Mutating a minibinder against a LuxR-family regulatory protein

A small, mostly helical surface rich in arginine, threonine and serine poses an awkward chemical problem. Its side chains are already comfortable in water, so a binder has to repay the cost of every polar group it buries. The target here is a LuxR-family regulatory protein from Geodermatophilaceae, possibly just one domain of it, and the binder is an 89-residue helical minibinder. All structures and binding outcomes below come from computation, and none is measured.

Target sequence: MPSPPSTTPTAGVRPRSSLTGRDLEALRHLAAGRSTAAIAAAMSVSTNTVRTRIHRLQSKLDAPARDQVVPRARALGVL

Starting binder sequence: SIKEVLKEYREEMKQLPKDAQDLIVDQLQDIIKKNPGDSREEIRRKQRRFMELVFDEMKNNPEEMEKLLKDPVKFDDFLEEIVKEVLNQ

Predicted complex (target, then binder):
Amino acid sequence: MPSPPSTTPTAGVRPRSSLTGRDLEALRHLAAGRSTAAIAAAMSVSTNTVRTRIHRLQSKLDAPARDQVVPRARALGVL
Amino acid sequence: SIKEVLKEYREEMKQLPKDAQDLIVDQLQDIIKKNPGDSREEIRRKQRRFMELVFDEMKNNPEEMEKLLKDPVKFDDFLEEIVKEVLNQ
């Protein structure tokens, strides 16, 4: 359930600051424990694109590392 | 099915880093996926409009775009803004 996009983000907390369908798709693959190569194959994109999408998720979720993306998403209620 | 649009922009695309090219290609495919009710002609128009806006911005604001091209995350965010404009979201 997306919230209205007009919410002003708080520094260091941006859980739904325009999480797109592409963000959510990548997030679901991460939650399933898939490797970068498996995600790239599933999404029909290059591994470079997968890394970019994971970094974008890290920025939007304020997750300092890849392995914190899923826990952060669950804590914020977007997963 | 994105090959016609990519052919039209072949020279512009090959000037970009590979990761920027990959992000653009993904957006062209996403336009198809996100608009299943559109005709092939409507999809083509949206894809051409997307490419026009991306490369017009590069032509009009080269210093800013150079910074975005160095940061694939920011470039991906820029492309997302463009696709929102094209899809009227």
């Amino acid at each position: 359930m997306p919230s209205p996009p007009s919410t002003t983000p708080t520094a260091g907390v941006r859980p739904r600051s325009s999480l797109t369908g592409r963000d959510l798709e990548a997030l679901r693959h991460l939650a399933a424990g898939r490797s970068t190569a498996a995600i790239a194959a599933a999404m029909s994109v290059s591994t470079n694109t997968v890394r970019t999408r994971i970094h974008r998720l890290q920025s939007k979720l304020d997750a300092p590392a890849r392995d914190q993306v899923v826990p952060r998403a669950r804590a914020l209620g977007v997963l | 099915s994105i090959k016609e649009v990519l052919k039209e922009y072949r020279e512009e695309m090959k000037q970009l880093p590979k990761d920027a090219q990959d992000l653009i290609v993904d957006q062209l495919q996403d336009i198809i996926k996100k608009n299943p009710g559109d005709s092939r002609e409507e999809i083509r128009r949206k894809q051409r409009r997307f490419m026009e806006l991306v490369f017009d911005e590069m032509k009009n604001n080269p210093e800013e775009m150079e910074k975005l091209l160095k940061d694939p995350v920011k470039f991906d965010d820029f492309l997302e803004e463009i696709v929102k404009e094209v899809l009227n979201q």

The starting design has no reliably predicted position on the target. It serves as the first running best, and each variant is built on the running best and compared with it. Mutations always refer to binder residues.

Variant 1. Lys34→Gln/Glu80→Lys removes a positive charge from binder helix 2 and reverses a negative one on helix 5. Neither original residue has a known partner, since the starting complex is uncertain. This variant is predicted to show weaker binding than the running best. Its placement is uncertain too, so no contact explains the decline, and the two mutations cannot be separated. The starting design stays.

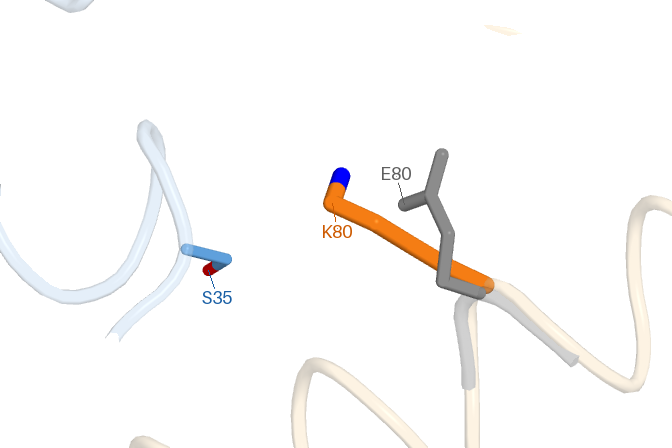
Glu80→Lys near target Ser35, with the old binder laid onto the new pose; in the close-ups the old side chain is gray, the new one orange and the target's residues blue. Throughout, dashed lines are the polar contacts of just the one model drawn; only those that persist from model to model count as bonds in the text.

Variant 2. Lys84→Leu replaces a long, charged side chain on helix 5, with no established target contact, by a hydrophobic one. Carrying Lys84→Leu, the binder is predicted to bind much like the running best. It still finds no definite place on the target, which suggests that a hydrophobic group at this position is not enough to anchor it. The mutation is not kept.

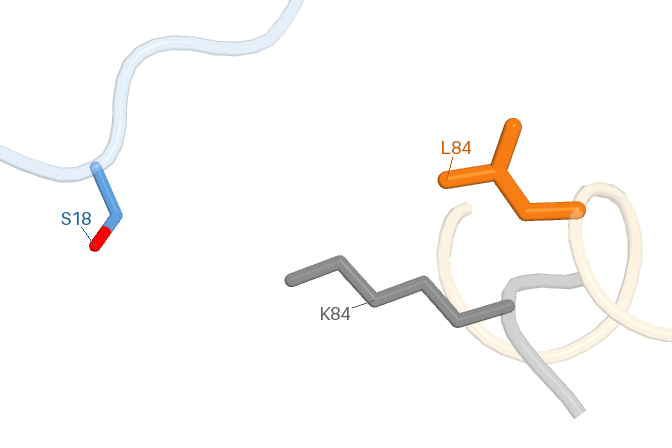
Lys84→Leu, shown with target Ser18.

Variant 3. Asp22→Leu/Glu80→Gln takes one carboxylate from helix 2 and another from helix 5, neither with an assignable partner. What happens to predicted binding with this pair is that it goes down. The model again offers no trustworthy contacts. Losing negative charge could be unhelpful against an arginine-rich target, but that is an inference from composition alone. Both mutations are dropped.

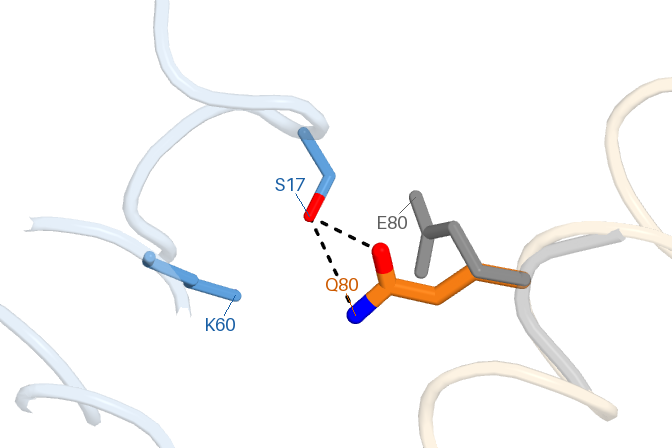
Glu80→Gln with target Ser17 and Lys60, the old binder laid onto the new pose.

Variant 4. Gln29→His exchanges an amide on helix 2, whose position relative to the target is unknown, for an imidazole ring. In the prediction, this renders the binder no more or less sticky toward the target. The complex remains unsettled, so there is no interaction to interpret. Gln29 is retained.

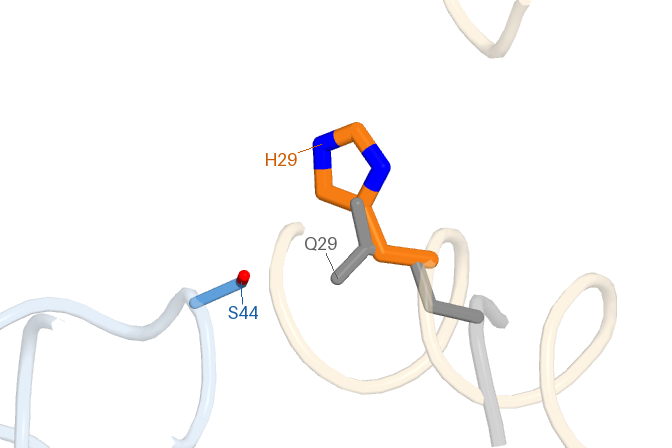
Gln29→His, shown with target Ser44.

Variant 5. Leu23→Ala/Pro72→Leu shortens a hydrophobic side chain on helix 2 and replaces a proline on helix 5. Neither has a defined target contact at this stage. Relative to the running best, the pair is expected to make the design a poorer binder of the target. No dependable arrangement emerges. Lost hydrophobic surface or altered backbone preferences could be responsible, but the model cannot say which, and neither mutation is carried forward.

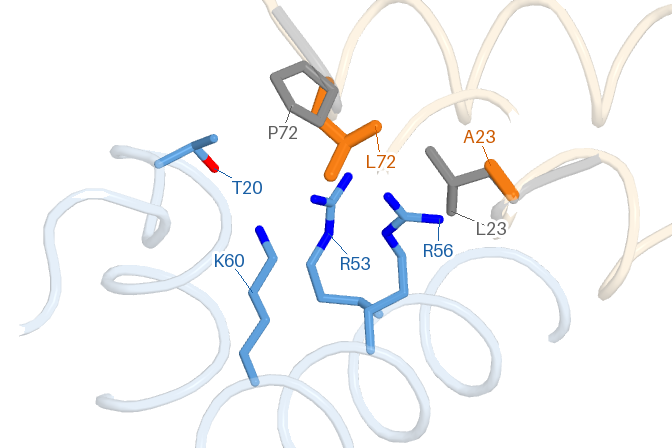
Leu23→Ala/Pro72→Leu with target Thr20, Arg53, Arg56 and Lys60, the old binder laid onto the new pose.

Variant 6. Leu23→Phe/Glu80→Leu puts an aromatic ring on helix 2 and trades an acid on helix 5 for a hydrophobic group, again at positions without known partners. With the running best as the baseline, the pair lowers computed affinity for the target. The binder's placement is still in doubt. Every variant so far that replaces Glu80 fares worse, though each has a second mutation that could be the cause. The starting design remains the running best.

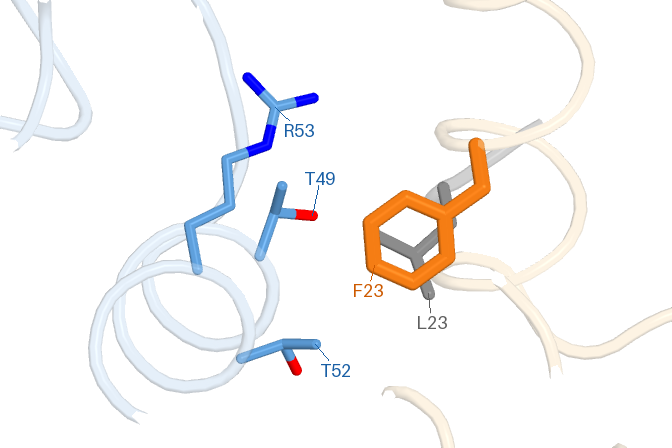
Leu23→Phe, shown with target Thr49, Thr52 and Arg53.

Variant 7. Asp76→Leu replaces a small acid on helix 5, so far without a definable contact, with a branched hydrocarbon. This variant is expected to show much stronger binding than the running best. The complex is now predicted with confidence, and Leu76 rests against target Thr52, Arg53 and Arg56. Nearby, binder Asp77 forms a salt bridge with Arg56, and Glu80 pairs with Arg53 and Arg56. An arginine has a hydrocarbon stem beneath its charged tip, and threonine carries a methyl group. Leucine probably covers these nonpolar parts while the neighboring acids serve the charges. The variant becomes the running best.

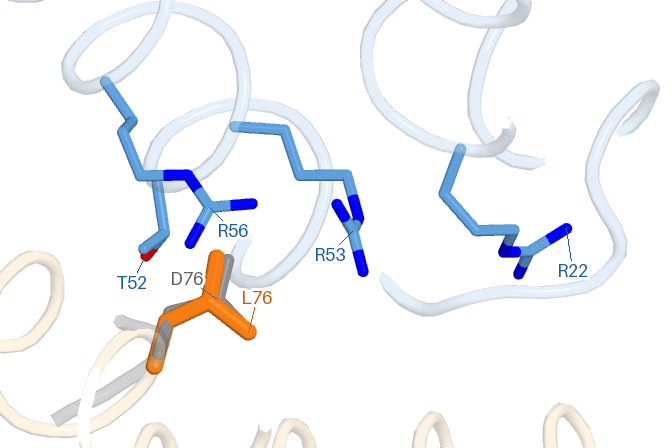
Asp76→Leu, shown with target Arg22, Thr52, Arg53 and Arg56.

Variant 8. Glu80→Tyr substitutes a neutral aromatic side chain for the acid that bridges target Arg53 and Arg56. Carrying Glu80→Tyr, the binder is predicted to bind far worse than the running best. It no longer has a reliable position on the target. Tyrosine can lie against an arginine, but it cannot balance a cluster of positive charges, and its ring needs more room. Losing the salt bridges is the likely cause. Glu80 stays.

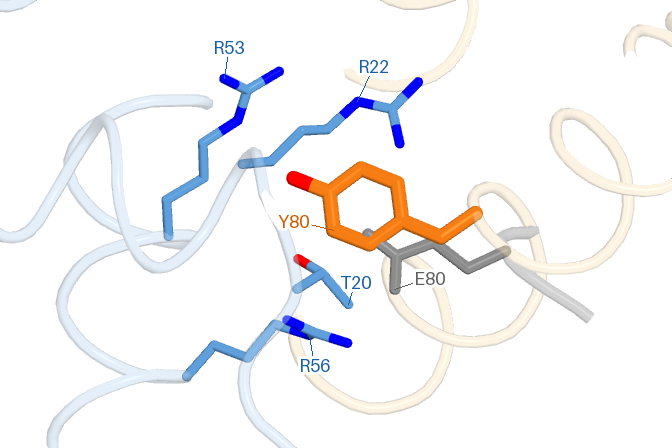
Glu80→Tyr, shown with target Thr20, Arg22, Arg53 and Arg56.

Variant 9. Leu76→Ile swaps the side chain lying against target Thr52, Arg53 and Arg56 for its isomer. What happens to modelled binding is that it goes down sharply. The well-defined complex is lost. Because the two residues are similarly hydrophobic, shape is the probable explanation: isoleucine branches next to the backbone, whereas leucine branches one carbon farther out and may reach the target surface better. Leu76 is retained.

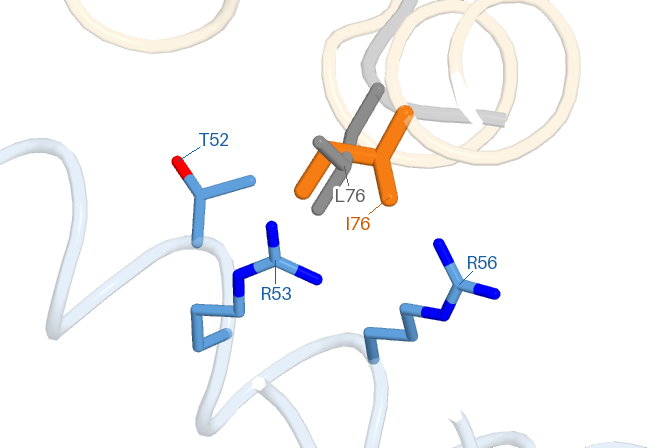
Leu76→Ile, shown with target Thr52, Arg53 and Arg56.

Variant 10. Asp30→Leu changes a helix 2 residue that sits against target Arg22. This renders the binder less sticky toward the target in the prediction. Leu30 still touches Arg22, so the contact survives with different chemistry. An aliphatic side chain has little to offer the guanidinium group, which may be the part of this arginine that matters here. The acid-to-leucine exchange that helps at position 76 does not transfer, and it is dropped.

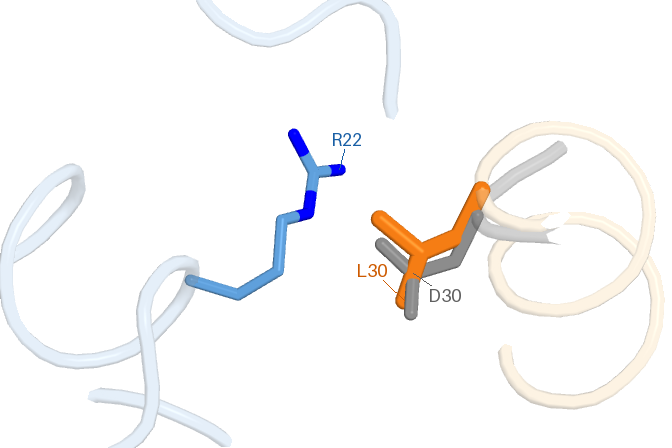
Asp30→Leu, shown with target Arg22.

Variant 11. Asp77→Glu adds a methylene to the helix 5 acid that forms a salt bridge with target Arg56. Relative to the running best, it is expected to make the design a far poorer binder of the target. The model can no longer place the binder with confidence. The charge is unchanged, so the trouble is presumably geometric, with the longer side chain overshooting Arg56 or crowding its neighbors. Asp77 stays.

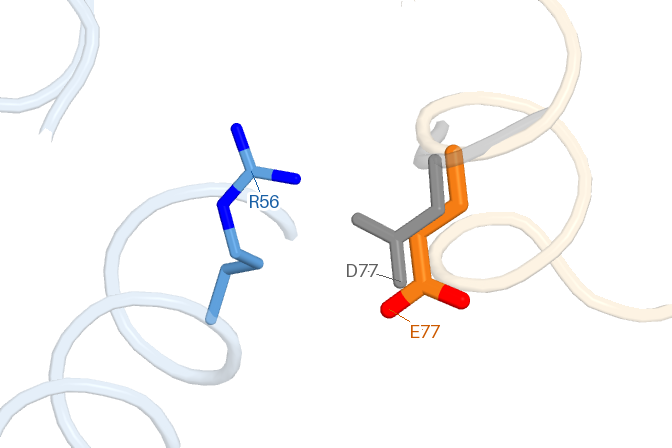
Asp77→Glu, shown with target Arg56.

Variant 12. Lys33→Tyr/Leu76→Glu removes a positive charge that lies close to the likewise positive target Arg22, and puts an acid in place of the leucine covering target Thr52, Arg53 and Arg56. With the running best as the baseline, the pair greatly lowers predicted affinity for the target. No convincing complex remains. Neither mutation is tested alone, but Glu76 is the likelier suspect, since aspartate and isoleucine also fare badly at that position. Any benefit from removing Lys33 is hidden, and both mutations are discarded.

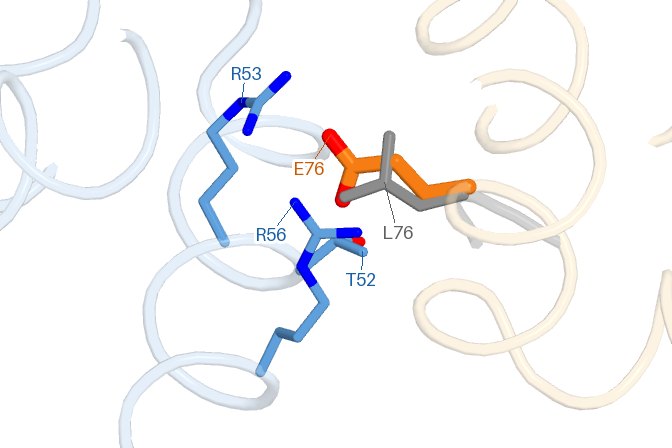
Leu76→Glu with target Thr52, Arg53 and Arg56, the variant laid onto the earlier design's pose.

Variant 13. Asp30→Tyr places an aromatic ring where the aspartate meets target Arg22. This variant is predicted to show stronger binding than the running best. Tyr30 packs against Arg22, and the surroundings adjust. Binder Gln27 gains a hydrogen bond to that arginine, Glu80 comes into contact with it, and Lys33 no longer holds a like charge close by. Farther along helix 2, binder Asp22 now touches target Asn48. A flat aromatic ring can engage a guanidinium group in a way leucine cannot, which may explain why the two replacements differ. Tyr30 joins Leu76 in the running best.

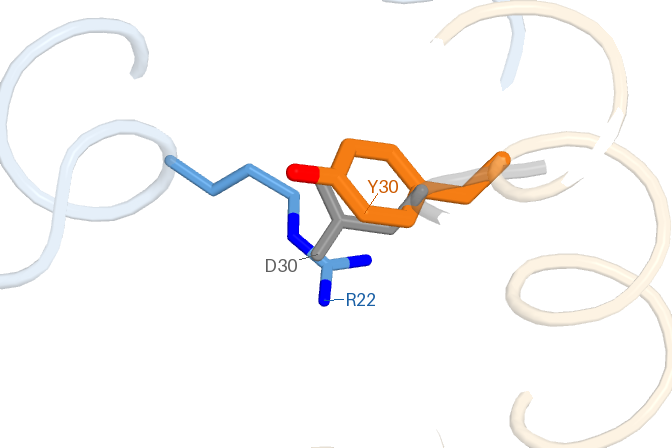
Asp30→Tyr, shown with target Arg22.

Variant 14. Asp19→Val/Phe75→Met alters a helix 2 acid that only grazes target Asn48 and a helix 5 aromatic residue with no persistent target contact. Carrying both, the binder is predicted to bind better than the running best. Val19 now packs against Asn48, while Met75 still has no lasting contact, and binder Asp26 gives up its packing against target Thr49. The closer fit at position 19 is a plausible source of the gain, but Met75 could act through the binder's own packing, so the credit belongs to the pair. Both are carried forward.

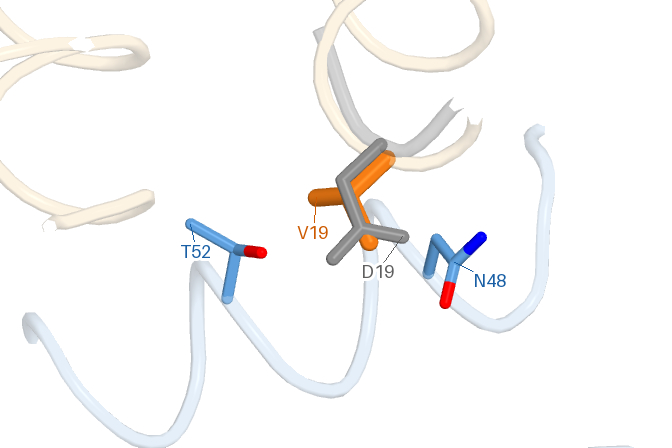
Asp19→Val, shown with target Asn48 and Thr52.

Variant 15. Asp77→Ser replaces the carboxylate paired with target Arg56 by a small, neutral hydroxyl. What happens to computed binding is that it stays about where it is. Ser77 makes a hydrogen bond to Arg56 in place of the salt bridge. Taken with the glutamate result, this suggests that a short polar side chain matters more here than a negative charge. With no clear gain, the running best keeps Asp77.

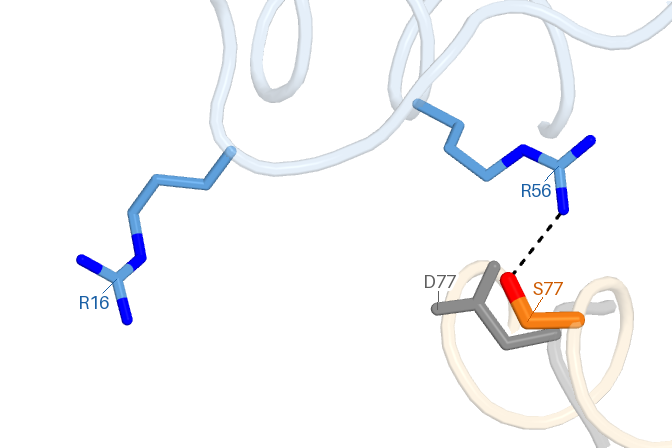
Asp77→Ser, shown with target Arg16 and Arg56.

Variant 16. Val19→Thr/Glu80→Tyr puts a hydroxyl on the side chain touching target Asn48 and removes the acid that by now forms salt bridges with target Arg22, Arg53 and Arg56. The pair renders the binder much less sticky toward the target, as modelled. The binder shifts to a different pose, with Tyr80 against target Pro64 and Gln68 and Thr19 without a stable partner. Glu80→Tyr is already very damaging alone in variant 8, so it probably accounts for much of the loss, and the effect of Thr19 is unresolved. Neither is kept.

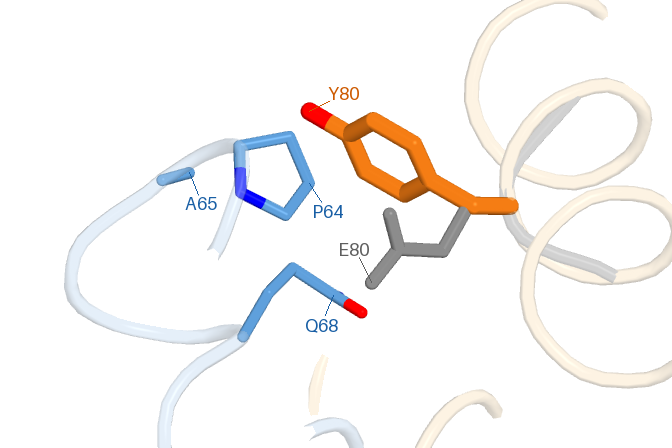
Glu80→Tyr with target Pro64, Ala65 and Gln68, the old binder laid onto the new pose.

Variant 17. Asp22→Pro/Leu23→Arg changes adjacent residues on helix 2. Binder Asp22 lies against target Ser46 and Asn48 and hydrogen-bonds to the latter, while Leu23 covers target Thr49 and Thr52. Relative to the running best, the pair is expected to make the design a far poorer binder of the target. Its position becomes uncertain. Proline cannot make the aspartate's side-chain hydrogen bond and may distort the helix, and arginine brings a bulky positive group to an already positive site. Either could be enough, and both are dropped.

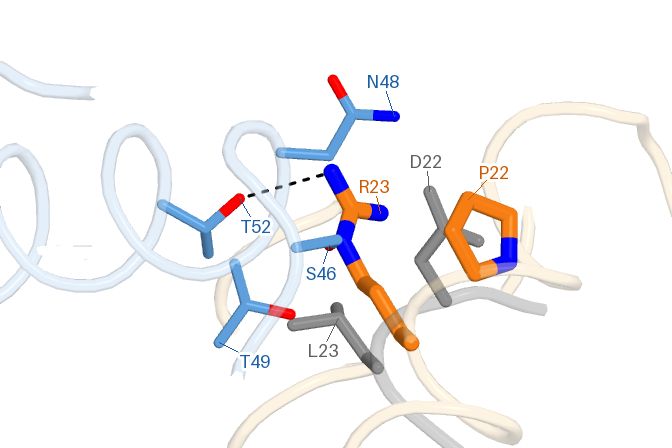
Asp22→Pro/Leu23→Arg, shown with target Ser46, Asn48, Thr49 and Thr52.

Variant 18. Val19→Ala trims the side chain packed against target Asn48 to a methyl group. With the running best as the baseline, it lowers predicted affinity for the target. Ala19 only brushes Asn48, and binder Asp26 loses its hydrogen bonds to the side chain and backbone of target Ser46. Valine's bulk therefore seems to help seat this stretch of helix 2, supporting polar contacts about two turns away. Val19 is retained.

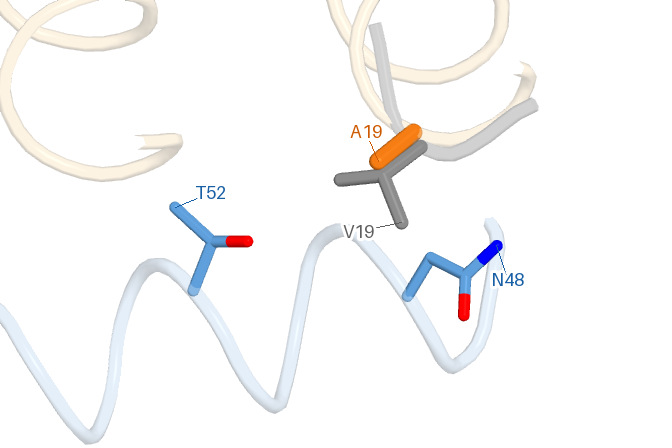
Val19→Ala, shown with target Asn48 and Thr52.

The best design overall is variant 14, which carries Asp19→Val/Asp30→Tyr/Phe75→Met/Asp76→Leu. It has a confidently modelled interface and is predicted to bind far better than the starting design.

Final binder sequence: SIKEVLKEYREEMKQLPKVAQDLIVDQLQYIIKKNPGDSREEIRRKQRRFMELVFDEMKNNPEEMEKLLKDPVKMLDFLEEIVKEVLNQ

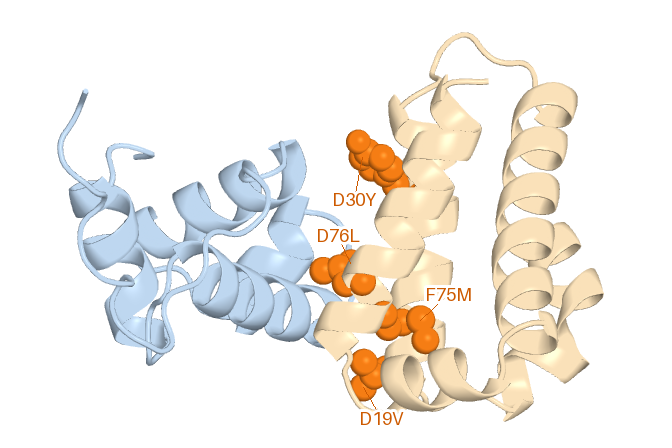
The whole final complex, with the target pale blue, the binder pale orange and the side chains that differ from the start as orange spheres.

Against this target, the predictions favor a binder that covers the nonpolar parts of the arginines and threonines while giving their polar ends suitable partners. On helix 5, the key positions are Leu76, packed against target Thr52, Arg53 and Arg56, and Glu80, paired with target Arg22, Arg53 and Arg56. Position 77 suits a short polar residue, aspartate or serine, facing Arg56. Binder Pro72 adds packing against target Thr52, and Val73 against His55 and Arg56, though neither is tested alone.

On helix 2, the models favor an aromatic ring at position 30 against target Arg22, with Gln27 hydrogen-bonding alongside, and valine over alanine at position 19 against target Asn48. Binder Leu23 covers target Thr49 and Thr52. Binder Asp22 hydrogen-bonds to target Asn48, while Asp26 touches Val45 and hydrogen-bonds to Ser46 and Thr49. These supporting roles rest mainly on the modelled contacts.

The predictions argue against an acid or isoleucine at binder position 76, a longer acid at 77, giving up the carboxylate at 80, leucine at 30, and proline at 22 combined with arginine at 23. Negative charge helps only where it fits: three of the four retained mutations remove an aspartate, despite the target's many arginines.